Side-chain substitutions in a nanobody against a cyanobacterial nucleotidyl transferase domain protein

The starting design is a nanobody (VHH) modelled with all three CDR loops against a polymerase nucleotidyl transferase domain-containing protein from Cyanobacteriota. Structures and binding outcomes alike are computed predictions, untested by experiment.

Target: MEGSCPPTTSTVAAIRRRKRDQRIVLLRQQASALLMDHPNAHLWLFGSWARGDWDAFSDVDLLAIAPSRGEANRLAEAVLEAGMADDVLALSDQEWQERRTGDDPYWRAIGRDALRLSQP

Starting nanobody: QVQLVETGGGLVQAGGSLRLSCAASGSSFRIYTMGWFRQAPGKEREFVATITYSGRRIYYADSVKGRFTISRDNGKNMVYLQMHSLKPEDTAIYYCAAGPGLYFRSESEVDYWGQGTQVTVSS

Folding the sequences together gives this model.
């Protein structure tokens, strides 16, 4: 049997799953390296890459979280410098917690979908 | 500290155009989303537009969509609001704003304000 098998819907889904997994692995590796210099800080992925409904043009949406806004800003600058994302949201731990548990449905959805990139 | 200085306000006839400029200076400017708010006489300050550092996320108030364009020159630390088809209802003090979020439309998420520049649209 010398011909290649034509692609199927399940083959497309497997390719998409592999691409998302590869992107998340890369992001976690980059996050691990950056966070060595940012104690008590975290990085989170949100948006379409975190939900799984991404496309080729989807932005990488990252949250830089730290005990203070100043520390979060420093991590966000490092993320931009490393080229991990084009834009980064920087919040203190308290601001992040308030948004995740508040009444704004936009922020509550982000809190449900966000994927932590740093190891606990 | 971030400092914001607006220029370009003035008097213009209805249907006319103006371009507002905001010069930004200070540390950590790169991570800020920039925007414009306005306050008409007797009204609360209202959101006009925002643009993220990359320029990939831009948001407008419904009242200005299609007439106003926000842009940003990161090399010069400048933010612009190009206003076309101006109406008397656009008369307000326009404020440049900077905040740390990707998506903000509320004064509570603004860290730094400019002093404002007056725009007056005559009929």
């Amino acid at each position: 049997m010398e011909g290649s098998c034509p692609p199927t819907t399940s083959t497309v889904a497997a390719i998409r799953r592999r691409k998302r997994d590869q992107r998340i692995v890369l992001l976690r590796q980059q996050a691990s390296a950056l966070l060595m210099d940012h104690p008590n800080a975290h990085l989170w992925l949100f948006g379409s890459w975190a939900r799984g409904d991404w496309d080729a043009f989807s932005d990488v949406d990252l949250l830089a979280i730290a005990p203070s806004r100043g520390e979060a800003n420093r991590l966000a600058e490092a993320v931009l410098e490393a080229g991990m994302a084009d834009d980064v949201l920087a919040l203190s731990d308290q601001e992040w917690q308030e948004r995740r548990t508040g009444d704004d449905p936009y922020w509550r959805a982000i809190g449900r979908d966000a994927l932590r990139l740093s190891q606990p | 500290q971030v400092q914001l200085v607006e220029t370009g306000g003035g008097l213009v006839q209805a249907g006319g155009s103006l371009r507002l400029s905001c010069a930004a200076s200070g540390s950590s400017f790169r991570i800020y989303t920039m925007g414009w708010f306005r306050q008409a006489p007797g009204k609360e300050r209202e959101f006009v537009a925002t643009i993220t550092y990359s320029g990939r996320r831009i948001y407008y108030a419904d009242s200005v969509k299609g007439r106003f364009t926000i842009s940003r020159d990161n090399g010069k630390n400048m933010v612009y609001l190009q206003m076309h088809s101006l109406k008397p209802e656009d008369t307000a003090i326009y404020y440049c704003a900077a905040g740390p979020g990707l998506y903000f439309r509320s004064e509570s998420e603004v860290d730094y304000w400019g002093q404002g520049t007056q725009v007056t649209v005559s009929s």

Numbering is sequential along each chain and follows no antibody scheme. In CDR1, S28, R30 and I31 lie along the target helix spanning N73 to E81. In CDR2, T52, Y53 and S54 hydrogen-bond to target D87, while R56 and R57 pair with nearby target aspartates. In CDR3, L102 rests on target F46 and L89, Y103 on target Y106, and P100 and D111 meet target R69. Each step alters the baseline, the best nanobody so far, and is judged against it.

Step 1 combines S54G and L102I. The serine touches target D86 and hydrogen-bonds to D87 through backbone and side chain, while the leucine contacts target F46 and L89. The pair is predicted to impair binding severely. No reliable pose emerges, and the two effects cannot be separated.

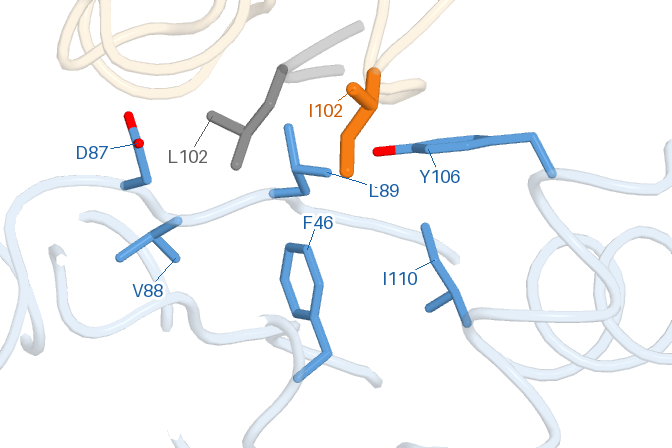
L102I beside target F46 and L89, with the old side chain gray, the new one orange and target residues blue. Only one of the repeated predictions is pictured each time, with dashes for its possible hydrogen bonds; the text goes by what most predictions agree on, which may be fewer bonds.

Step 2 makes L102W, replacing the same leucine on target F46 and L89. This is predicted to improve binding, and it enters the baseline. The tryptophan keeps both contacts and adds target D61, D87 and V88, so its broad ring probably covers this partly hydrophobic surface more fully. New salt bridges also join binder R57 to target D87 and binder R105 to target D104.

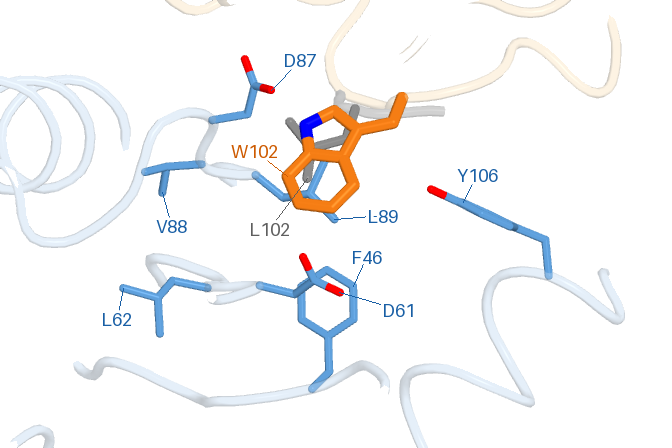
L102W among target F46, D61, D87, V88 and L89.

Step 3 introduces S54L at the CDR2 serine that meets target D86 and D87. The substitution is predicted to diminish binding sharply, and the nanobody cannot be placed with confidence. Leucine has no hydroxyl to offer the aspartate and may crowd the loop.

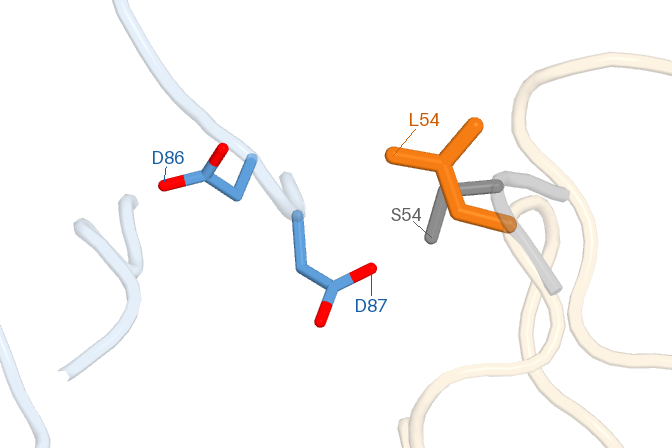
S54L next to target D86 and D87.

Step 4, W102I, replaces the tryptophan spanning target F46, D61 and D87 through L89. It is predicted to impair binding greatly, leaving no dependable pose. Since leucine supports a pose here, isoleucine's branching near the backbone may matter as well as the lost ring.

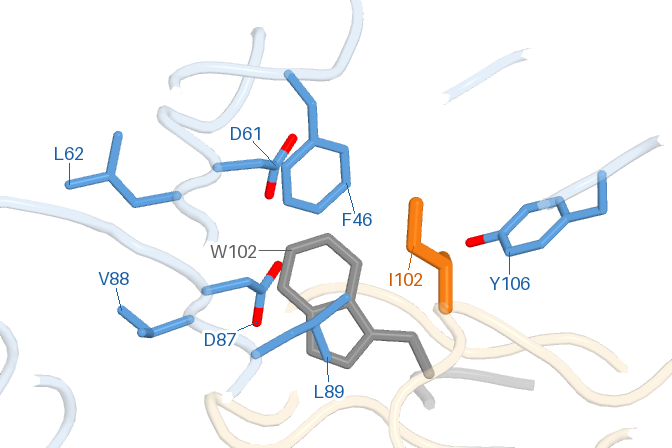
W102I with target F46, D61, D87, V88 and L89.

Step 5 pairs Y53D with D111N. The tyrosine's backbone hydrogen-bonds to target D87, and the aspartate forms a salt bridge with target R69. The combination is predicted to diminish binding substantially, and the pose is uncertain. A negative charge beside the acidic target loop, the loss of an ion pair, or both could be responsible.

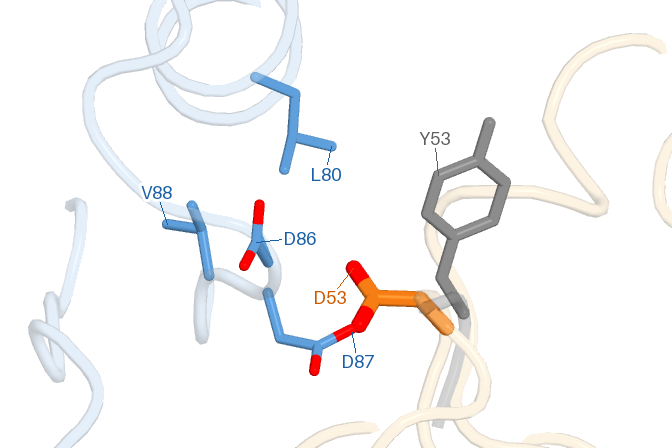
Y53D, laid onto the earlier design's pose, near target L80, D86 and D87.

Step 6 makes Y32V in CDR1, where the tyrosine only grazes target R69 and N73. It is predicted to leave binding about unchanged and is not kept. Valine finds no lasting contact, binder S28 shifts its hydrogen bond from target E77 to N73, and binder W102 loses touch with target D61. The tyrosine appears to contribute little in this baseline.

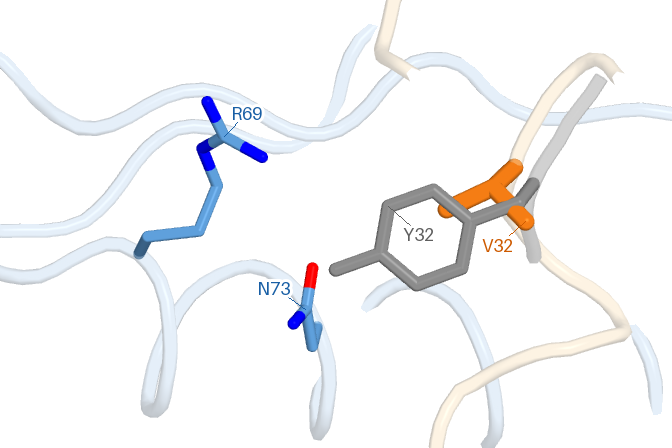
Y32V near target R69 and N73.

Step 7, R30M, replaces a CDR1 arginine that lies against target L80 and pairs with E81. It is predicted to impair binding severely, with no trustworthy pose. Methionine is long but uncharged, which suggests that the positive charge helps position CDR1 on this acidic helix.

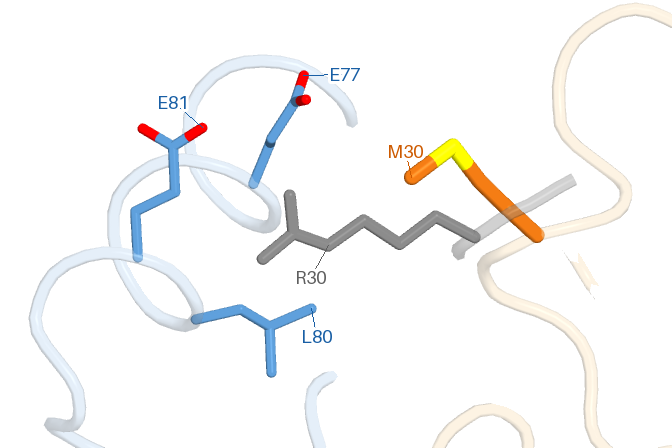
R30M alongside target E77, L80 and E81.

Step 8 applies S54Q to the serine bonded to target D87. This is predicted to diminish binding greatly. Glutamine hydrogen-bonds to the backbone of target D86 instead, and binder Y53 and W102 also lose their contacts with target D87. The longer side chain probably displaces the loop from that aspartate.

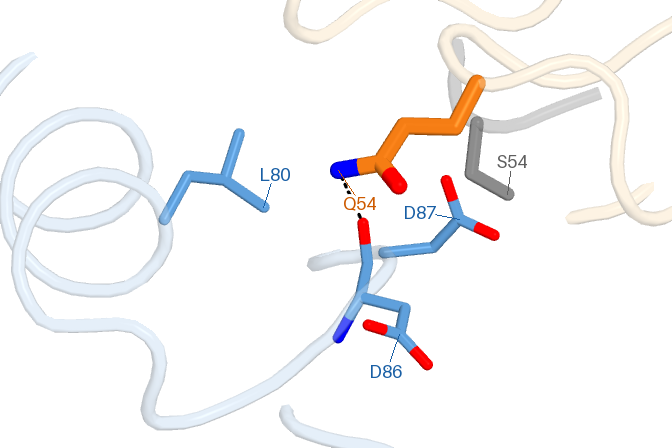
S54Q with target L80, D86 and D87.

Step 9 combines Y53F and S54T, at two residues that hydrogen-bond to target D87. The pair is predicted to impair binding sharply. Phenylalanine leans on target L80 and threonine retains a hydrogen bond to target D87, but the backbone bonds disappear, and binder W102 trades target D87 for Y106. Threonine's extra methyl may disturb a close fit, although neither substitution is tested alone.

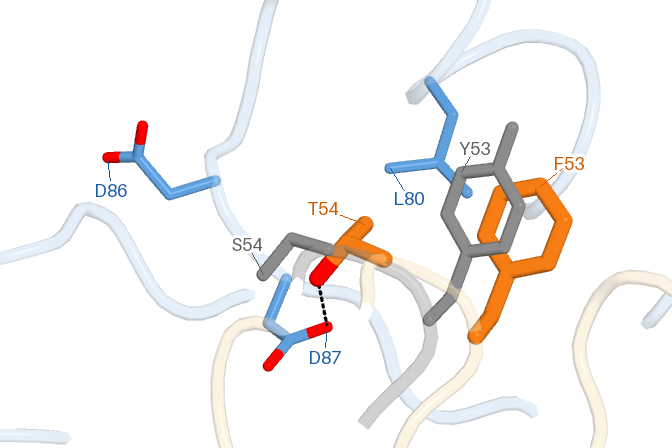
Y53F and S54T beside target L80, D86 and D87.

Step 10 makes R56G and E109R. The CDR2 arginine bridges target D59 and D86, while the CDR3 glutamate sits near the similarly charged target D104. Together the changes are predicted to diminish binding greatly. Glycine makes no stable contact, and the new arginine lies against positively charged target R99. The salt bridges gained in step 2 also vanish. Weaker charge pairing is a plausible cause, with either site potentially contributing.

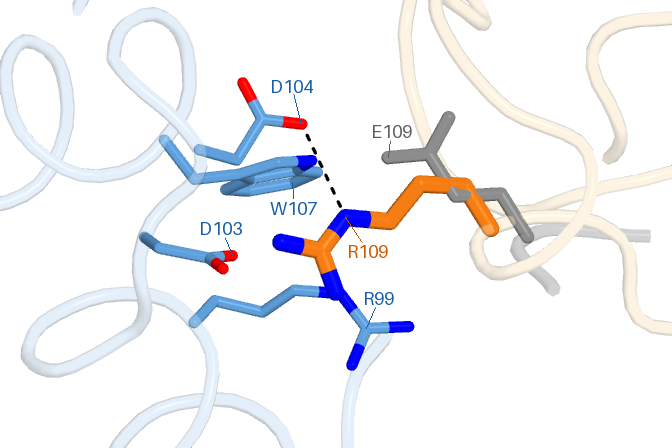
E109R near target R99, D103, D104 and W107.

Step 11, I31V, shortens the CDR1 side chain resting on target N73, A76 and E77. It is predicted to boost binding and is carried forward with W102. Valine touches the same residues, so the contacts do not explain the gain.

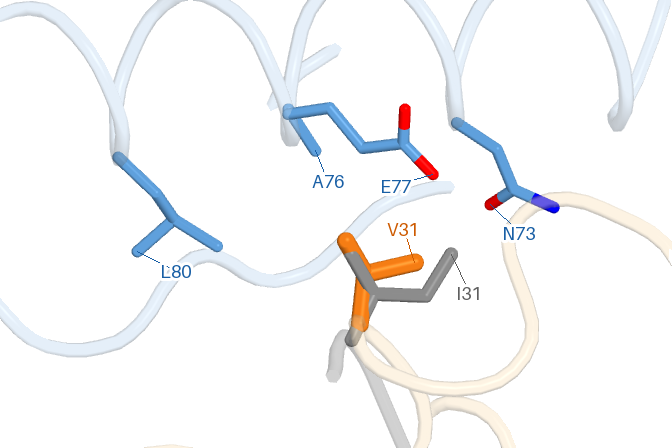
I31V against target N73, A76, E77 and L80.

Step 12 combines P100V and E109R in CDR3, where the proline touches target R69 and the glutamate lies near target D104. The pair is predicted to improve binding, and both join the baseline. Valine settles against target L89, L91 and W107, and the arginine forms a salt bridge with target D104, though target R99 remains close. Binder R57 gains packing against target D59, while binder Y32 loses a hydrogen bond to target N73. Added hydrophobic contact and a repulsion turned into attraction may both help, but their shares are unknown.

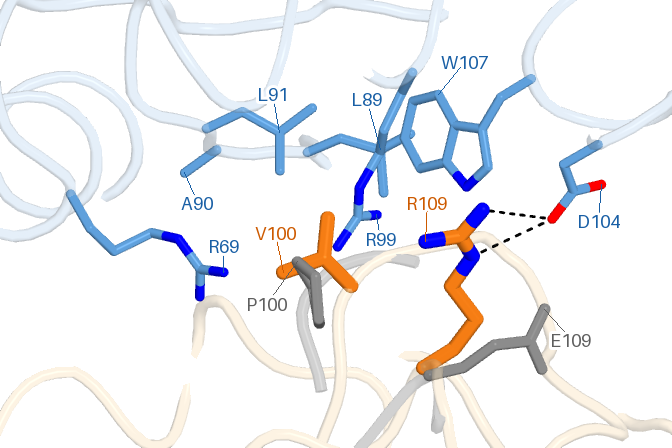
P100V and E109R with target R69, L89, L91, R99, D104 and W107.

Step 13 makes T52S at a CDR2 threonine that hydrogen-bonds to target D87. It is predicted to diminish binding. Serine preserves the bond, so the contacts give no reason, though threonine's methyl may help steady the hydroxyl.

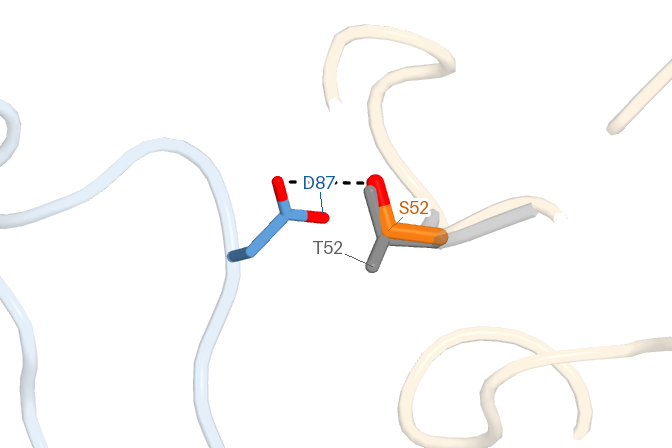
T52S next to target D87.

Step 14, R56F, replaces the arginine paired with target D59 and D86. This is predicted to impair binding severely. Phenylalanine has no persistent contact with the target, presumably because a neutral ring is a poor partner for these carboxylates.

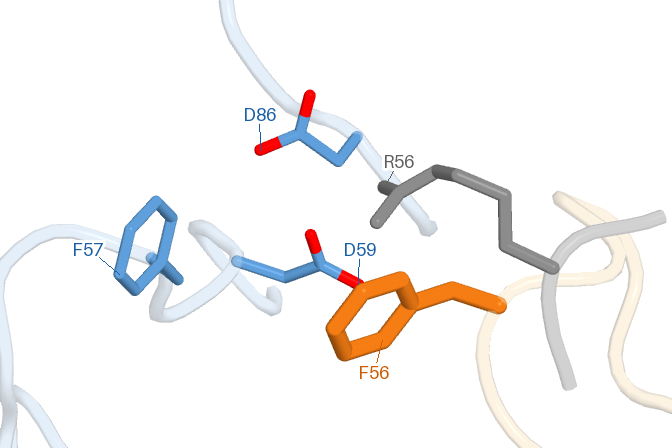
R56F near target F57, D59 and D86.

Step 15 combines R56F with R57H. The first arginine pairs with target D59 and D86, and the second with target D59, D61 and D87. The combination is predicted to diminish binding, though less than R56F alone. Phenylalanine now touches target D59, histidine only brushes target D61 and D87, and binder R30 gains contact with target L80. Lost salt bridges probably explain the decline, but why it is milder is unclear.

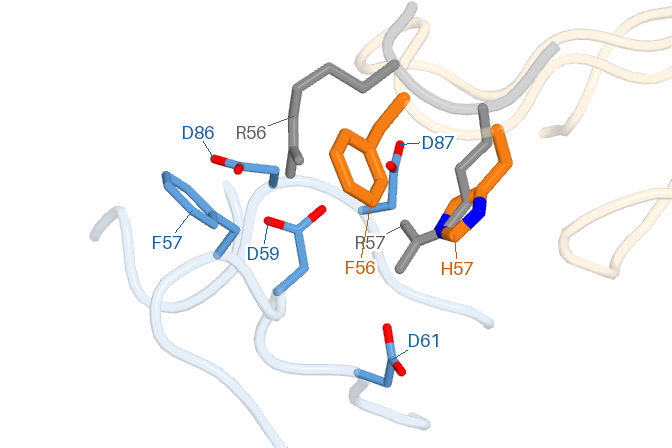
R56F and R57H among target F57, D59, D61, D86 and D87.

The best design is the baseline from step 12, carrying I31V, P100V, L102W and E109R. Its interface is modelled with confidence, and it is predicted to bind far better than the starting nanobody.

Final nanobody: QVQLVETGGGLVQAGGSLRLSCAASGSSFRVYTMGWFRQAPGKEREFVATITYSGRRIYYADSVKGRFTISRDNGKNMVYLQMHSLKPEDTAIYYCAAGVGWYFRSESRVDYWGQGTQVTVSS

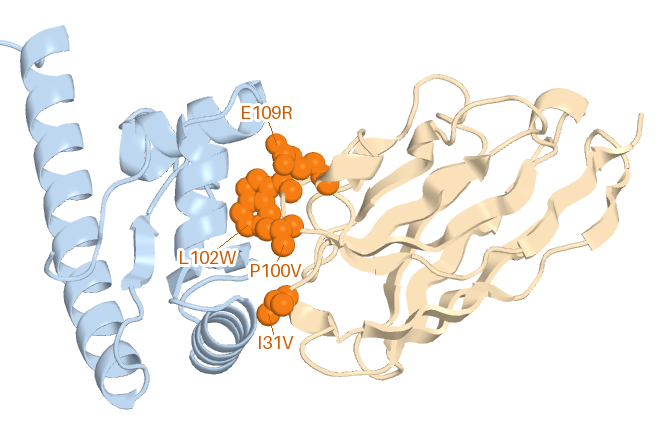
The whole final complex, with the target pale blue, the binder pale orange and side chains that differ from the start as orange spheres.

The predictions favor a binder that meets the target's acidic cluster of D59, D61, D86 and D87 with arginines at binder positions 56 and 57, and holds target D87 through T52, the Y53 backbone and a small serine at 54. In CDR3 they favor tryptophan at 102 over target F46 and L89 and, as a pair, valine at 100 against target L89, L91 and W107 with arginine at 109 near target D104. Binder D111 retains its salt bridge to target R69, although its contribution is not isolated. Along the target helix, the preference is for arginine at binder position 30 and a compact valine at 31. The predictions argue against bulkier residues at 54, serine at 52, isoleucine at 102, and neutral replacements for the arginines that face the target's carboxylates.